Interviewer: The binder covers a surface of helix, strand and loop on an antibiotic biosynthesis monooxygenase family protein from Pseudomonadota.

The target is: MDETSPVERQLAAEAAPAVLINLLTLDGADKARFPEAWTGDARFMRRQPGIIPTQLHRAIGESPTCLNHALWESTGTFRAAFTHPEFTARLSAYPSTAVASLHLFQQVAANGICAG

The starting nanobody is: QVQLQESGGGLVQAGGSLRLSCAASGGISSLKYLAWFRQAPGKAREFAAGIRWANDRTDYEDSVKGRFTISRDNAKNTMYLQMNSLKPEDTAVYYCAASHMAYSRDYITSELFAYWGKGTQVTVSS

This is the structural model for those sequences.
Amino acid sequence: MDETSPVERQLAAEAAPAVLINLLTLDGADKARFPEAWTGDARFMRRQPGIIPTQLHRAIGESPTCLNHALWESTGTFRAAFTHPEFTARLSAYPSTAVASLHLFQQVAANGICAG
Amino acid sequence: QVQLQESGGGLVQAGGSLRLSCAASGGISSLKYLAWFRQAPGKAREFAAGIRWANDRTDYEDSVKGRFTISRDNAKNTMYLQMNSLKPEDTAVYYCAASHMAYSRDYITSELFAYWGKGTQVTVSS
């Protein structure tokens, strides 16, 4: 029961649309290489079915953290792209100190506050 | 192509120890994270332990922390899992896996690993 990660359950679940949040931390020495690797990854992902937008963010100030935010038509379209052999091969281009923490979300409506 | 081969499995009594090995060959310079997963009969494959290639930082599933130790020997391109104080619940097929990206422990899933060994059986009798 407690042997599977939340991400593994999310990749198997059905939800539409799906919001990808991928937080990446890295060593300051590797910081300059990150945008180049991400750009190649993003070009591949832009060609995949079901992506709506993707946006790379960098942490304010000196924090060595980046955030990739993307909207996908469904968990299924994300899983297909995420497990594609070309994507997994492109991961080798990221700096060796990069550590990814990714999660899938659904937007929640709160009346008068935010639209889902 | 990266190839992974496990060894060191077997039968051991509860309280005993085993050391698993995972020999890596092929284009291994691009690997960033090596891990052991295990799969008990009728259960999903689960993360047990992992090690970051760049700095030897280690991650452990809570149920094995303090009992299992992951390490590596760069000269031999081999990762090890030292398993102490073994329990019947540790009975599983143990798989070596490798990825081109490191992941924080709570976000590790088997789908993130590009390369897998064939597995080695560990059986812990009571």

Designer: The nanobody meets that surface mainly through its CDR3 loop. All structures and outcomes here are computed, with no affinity measured. Numbering runs sequentially along each chain, without an antibody scheme, and the reference is the best design so far.

Interviewer: With proline in place of Tyr103 and phenylalanine in place of Tyr107, both in CDR3, does the predicted hold change?

Designer: Yes, it weakens. In the reference, Tyr103 touches target Ala100, while Tyr107 lies against Val7, Ser101, Leu102 and His103. The variant has no reliable pose, so neither replacement can be singled out.

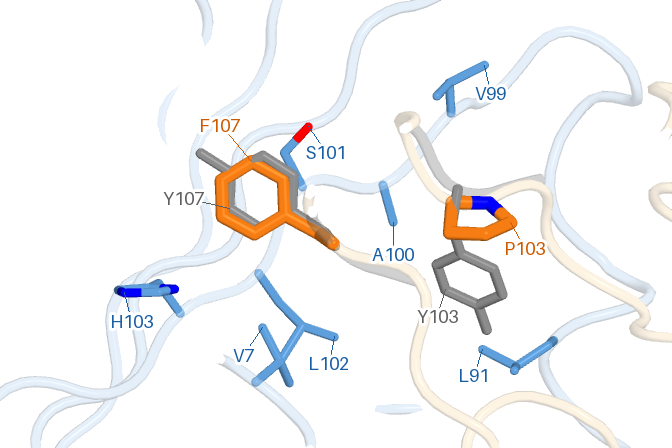
Proline at 103 and phenylalanine at 107 near target Val7 and Ala100 to His103, with old side chains gray, new ones orange and target residues blue. In every panel, a dashed line is a polar contact in that particular model; the text counts only contacts that most of the models share.

Interviewer: Does valine in place of Tyr107 retain less predicted affinity?

Designer: No, more. Valine keeps target Val7 and Ser101 but gives up Leu102 and His103. Binder Tyr103 now reaches Leu102, while binder Ser110 loses its hydrogen bond to target Glu8. A compact side chain may let the loop settle better. This becomes the reference.

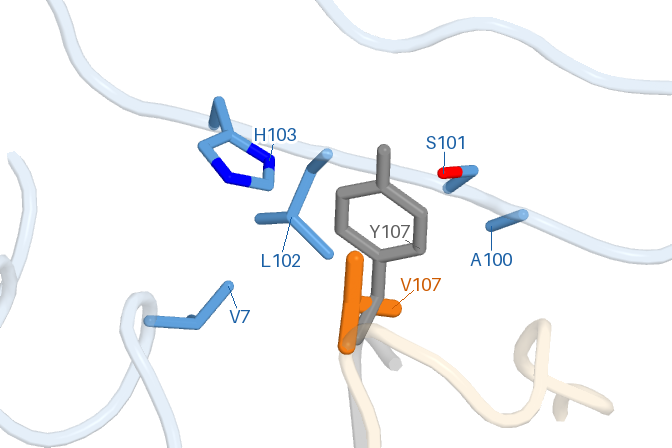
Valine at 107 near target Val7, Ser101, Leu102 and His103.

Interviewer: Does proline in place of Ala114, in CDR3, leave predicted binding unchanged?

Designer: Essentially, yes. Alanine grazes target Thr88 and proline sits against it, while binder Glu111 approaches the like-charged target Glu8. The reference stays.

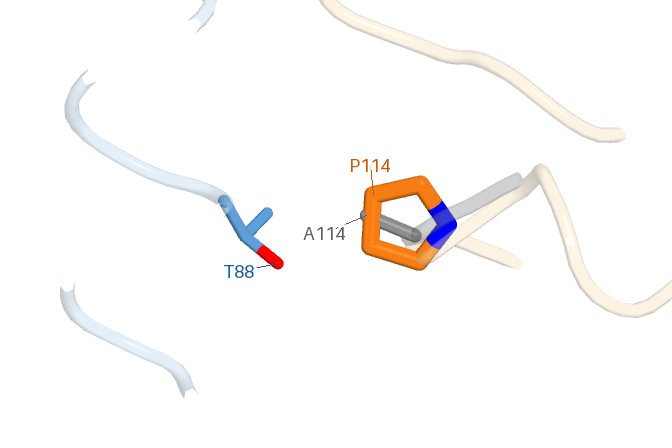
Proline at 114 beside target Thr88.

Interviewer: Is predicted binding better with asparagine in place of His100 and glutamine in place of Leu112, both in CDR3?

Designer: No, worse. Histidine rests on target Leu91 and Ser92; asparagine keeps Leu91 and hydrogen-bonds to the Thr88 backbone. Glutamine, like leucine, touches target Phe82, but a polar amide probably suits that ring less. Binder Met101 also loses target Ala100, and binder Thr109 its hydrogen bond to Glu8.

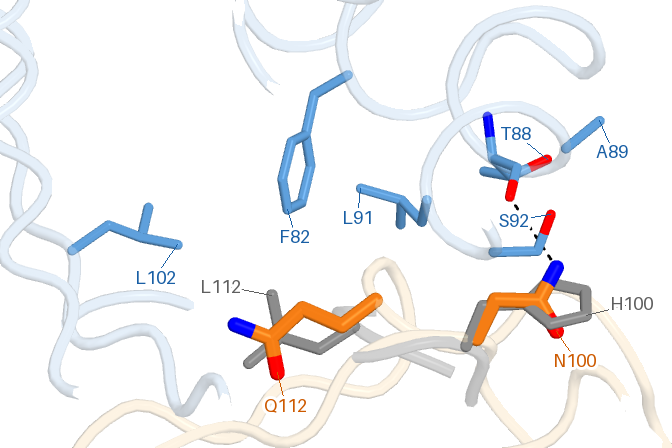
Asparagine at 100 and glutamine at 112 near target Phe82, Thr88, Leu91 and Ser92.

Interviewer: If we put aspartate in place of Ala102 and leucine in place of Thr109, does the modelled grip differ?

Designer: Yes, it is far weaker, with no dependable pose. In the reference, CDR3's Ala102 touches target Val99 and pairs backbones with Ala100, where a charge may be unwelcome. Thr109 touches target Val7 and hydrogen-bonds to Glu8, and leucine lacks its hydroxyl. Either replacement could be responsible.

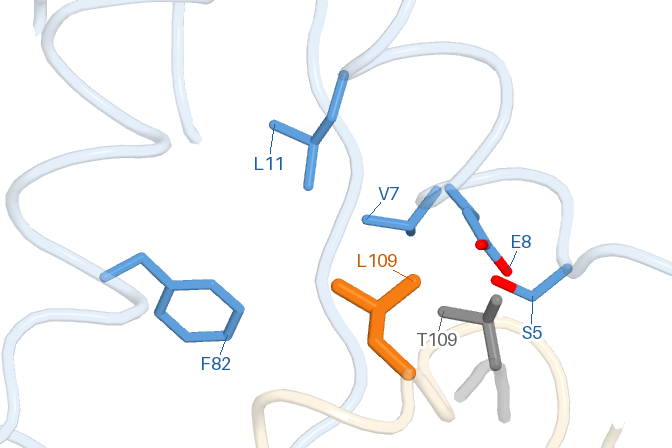
Leucine at 109 near target Val7, Glu8 and Leu11.

Interviewer: Does tryptophan in place of Ile108 retain less predicted affinity?

Designer: Yes, far less. This CDR3 isoleucine only brushes target Ser5, so its contacts don't explain why the variant finds no convincing pose. The large ring may disturb the loop's shape.

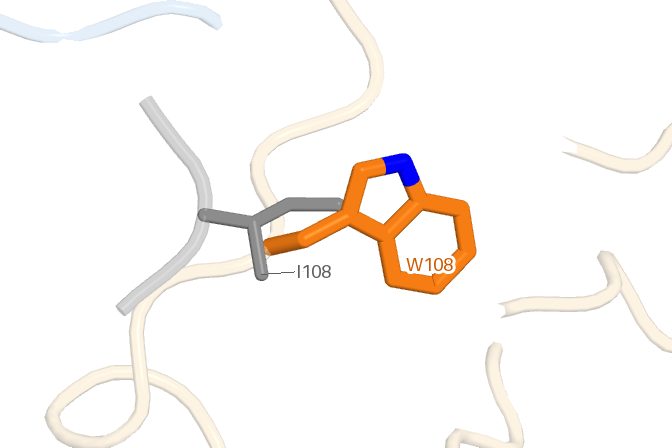
Tryptophan at 108, overlaid on the reference pose, with no target residue near enough to draw.

Interviewer: Do proline in place of Arg52 and lysine in place of Tyr103 leave predicted binding unchanged?

Designer: No, it falls sharply, and the pose is uncertain. Arg52, in CDR2, leans on target Val99, and Tyr103 on Ala100 and Leu102. Proline could distort CDR2, or lysine's charge could sit badly among those nonpolar residues.

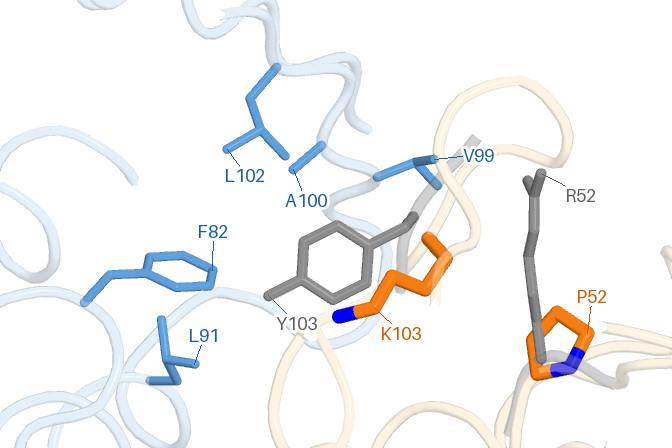
Proline at 52 and lysine at 103, overlaid on the reference pose near target Val99, Ala100 and Leu102.

Interviewer: Is binding expected to improve with isoleucine in place of Ser104 and phenylalanine in place of Leu112?

Designer: No, it is far worse, without a trustworthy pose. CDR3's Ser104 hydrogen-bonds to target Ser101 and the Ala100 backbone, while Leu112 meets Phe82. Branched isoleucine might crowd the target strand, but this pair cannot establish that.

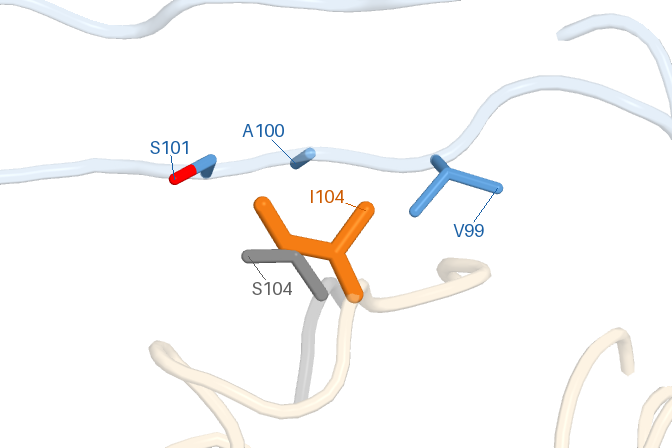
Isoleucine at 104, overlaid on the reference pose beside target Val99, Ala100 and Ser101.

Interviewer: With tyrosine in place of Ala114, does the predicted hold differ?

Designer: Not really. Tyrosine reaches target Thr88 and Leu91, where alanine only skims Thr88. As with proline, added contact brings no clear gain, suggesting a tolerant edge position. The reference keeps alanine.

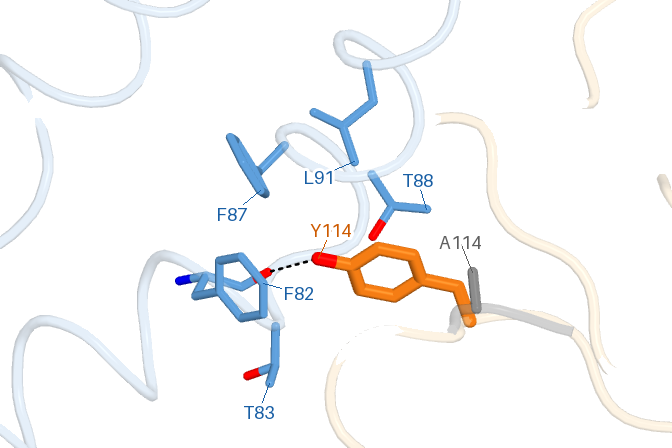
Tyrosine at 114 near target Thr88 and Leu91.

Interviewer: Do proline in place of Ala102 and valine in place of Thr109 retain less predicted affinity?

Designer: Yes, far less, and no reliable pose emerges. Proline lacks the backbone NH that could pair with target Ala100. Valine has threonine's shape but no hydroxyl for target Glu8. Either loss might matter.

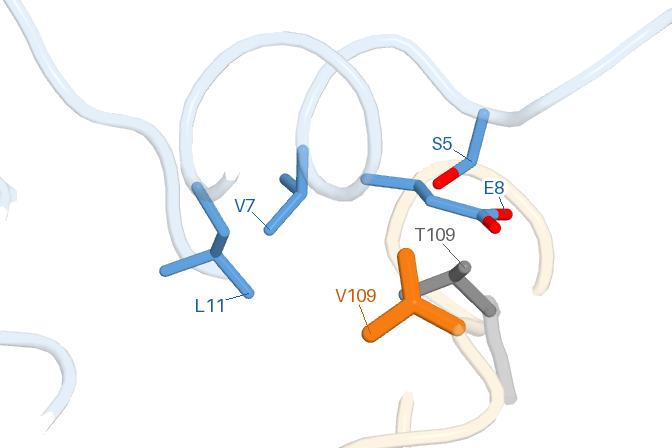
Valine at 109 near target Val7 and Glu8.

Interviewer: Do asparagine in place of Ala54 and leucine in place of Val107 leave predicted binding unchanged?

Designer: No, it drops steeply, leaving the placement unclear. Ala54, in CDR2, touches target Ser96, and Val107 touches Val7 and Ser101. Both replacements add bulk, but the still larger tyrosine fits at 107 in the starting design, so size there is no sufficient explanation.

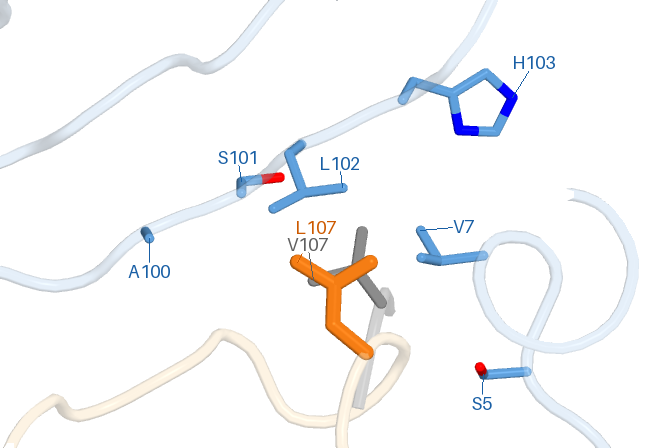
Leucine at 107 near target Val7, Ser101 and Leu102.

Interviewer: Is predicted binding better with lysine in place of Tyr103 and threonine in place of Asp106?

Designer: No, far worse, with no credible pose. In the reference, Tyr103 covers target Ala100 and Leu102, while CDR3's Asp106 grazes Pro6 and Ser101. Both variants with lysine at 103 fare badly, which casts suspicion on it without isolating it.

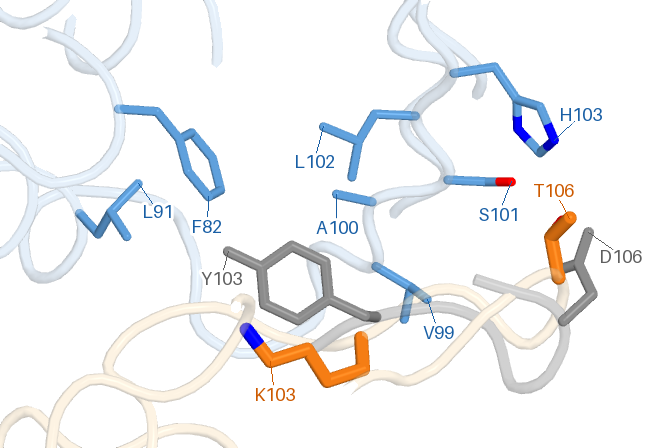
Lysine at 103 and threonine at 106, overlaid on the reference pose near target Ala100, Ser101 and Leu102.

Interviewer: If we put tryptophan in place of Tyr103 and methionine in place of Asp106, does the modelled hold change?

Designer: Yes, it weakens. Tryptophan keeps target Ala100 and Leu102 and adds Phe82. Methionine skims target Ser5 and Pro6 instead of Pro6 and Ser101, and binder Ser104 settles against Ser101. These contacts don't account for the decline.

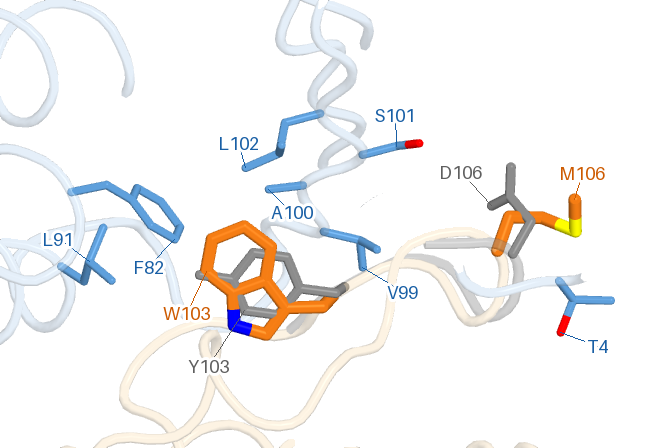
Tryptophan at 103 and methionine at 106 near target Thr4, Phe82, Ala100 and Leu102.

Interviewer: Do proline in place of Ser104 and serine in place of Thr109 retain less predicted affinity?

Designer: No, more. Proline rests on target Ser101, giving up both of Ser104's hydrogen bonds. Ser109 touches target Glu8 without threonine's hydrogen bond or Val7 contact, so none of those bonds appears essential. Binder Lys32, in CDR1, shifts its hydrogen bond from the target's Ser92 backbone to Leu91's and gains Tyr94. Binder Met101 gains Val99, while Tyr103 loses Leu102 and Glu111 loses Leu11. Proline may stiffen the loop helpfully, though the credit cannot be divided. Both enter the reference.

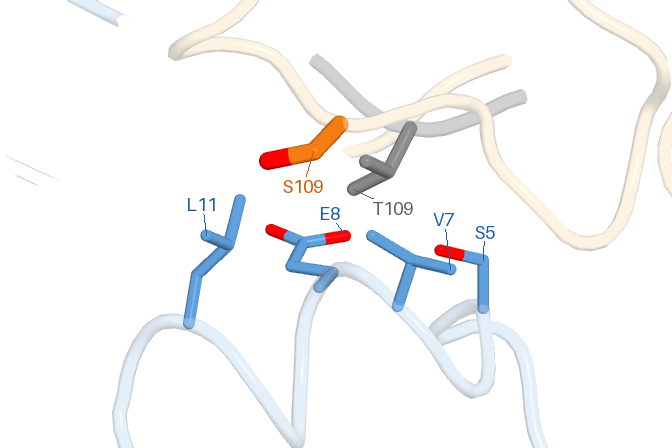
Serine at 109 near target Val7 and Glu8.

Interviewer: Do tyrosine in place of Asp106 and phenylalanine in place of Leu112 leave predicted binding unchanged?

Designer: No, it rises. In the current reference, Asp106 touches target Pro6 and pairs backbones with Val7. Tyrosine keeps both, lies against Val7 and His103, and adds hydrogen bonds involving the backbone, to Ser5 and Leu102. Leu112 by now has no stable target contact, whereas phenylalanine nestles against Val7, Leu11, Phe82 and Thr83. Both rings plausibly cover largely nonpolar surface, and both are kept. Phenylalanine's earlier poor showing may therefore reflect its partner, Ile104, or the different loop around it.

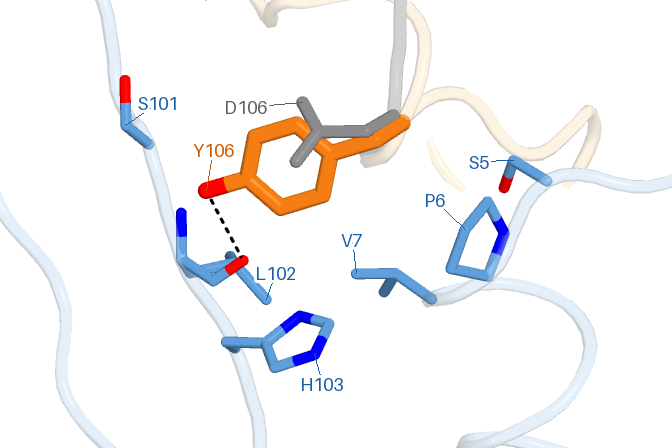
Tyrosine at 106 near target Ser5, Pro6, Val7, Leu102 and His103.

Interviewer: Which design comes out best overall?

Designer: That one, carrying Pro104, Tyr106, Val107, Ser109 and Phe112. Its predicted binding is far better than the start's, though the modelled interface is only moderately confident.

Its sequence is: QVQLQESGGGLVQAGGSLRLSCAASGGISSLKYLAWFRQAPGKAREFAAGIRWANDRTDYEDSVKGRFTISRDNAKNTMYLQMNSLKPEDTAVYYCAASHMAYPRYVISSEFFAYWGKGTQVTVSS

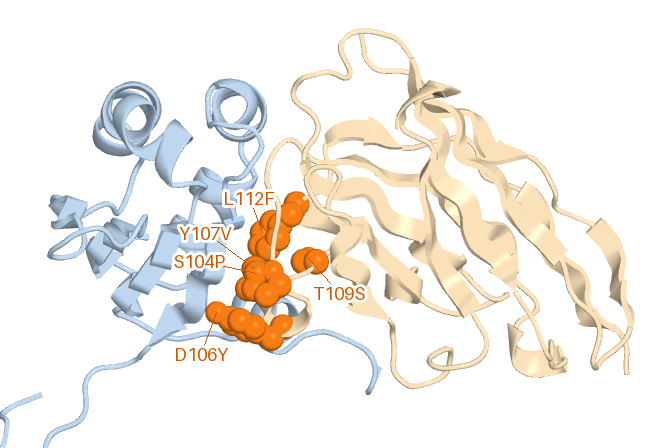
The final complex, target pale blue and binder pale orange, with side chains that differ from the start as orange spheres.

Interviewer: What does this target want from a binder?

Designer: The predictions favor a CDR3 that follows the target's Val99 to His103 strand and covers the neighbouring helices. Binder His100 and Met101 sit on target Leu91, small Ala102 pairs with the strand's backbone, and Tyr103 covers Ala100. Outside that loop, Lys32 bonds to the target backbone and Arg52 touches Val99.

Compact valine at binder position 107 is the one gain shown in isolation. Proline at 104 with small, polar serine at 109 is favored as a pair, as are aromatic rings at 106 and 112, which flank target Val7. Position 114 tolerates different shapes without benefit.

The predictions argue against tryptophan at 108. With less certainty, because these replacements come in pairs, they also discourage charge or proline at 102 and 103, isoleucine at 104, leucine at 107 and purely nonpolar side chains at 109, beside target Glu8.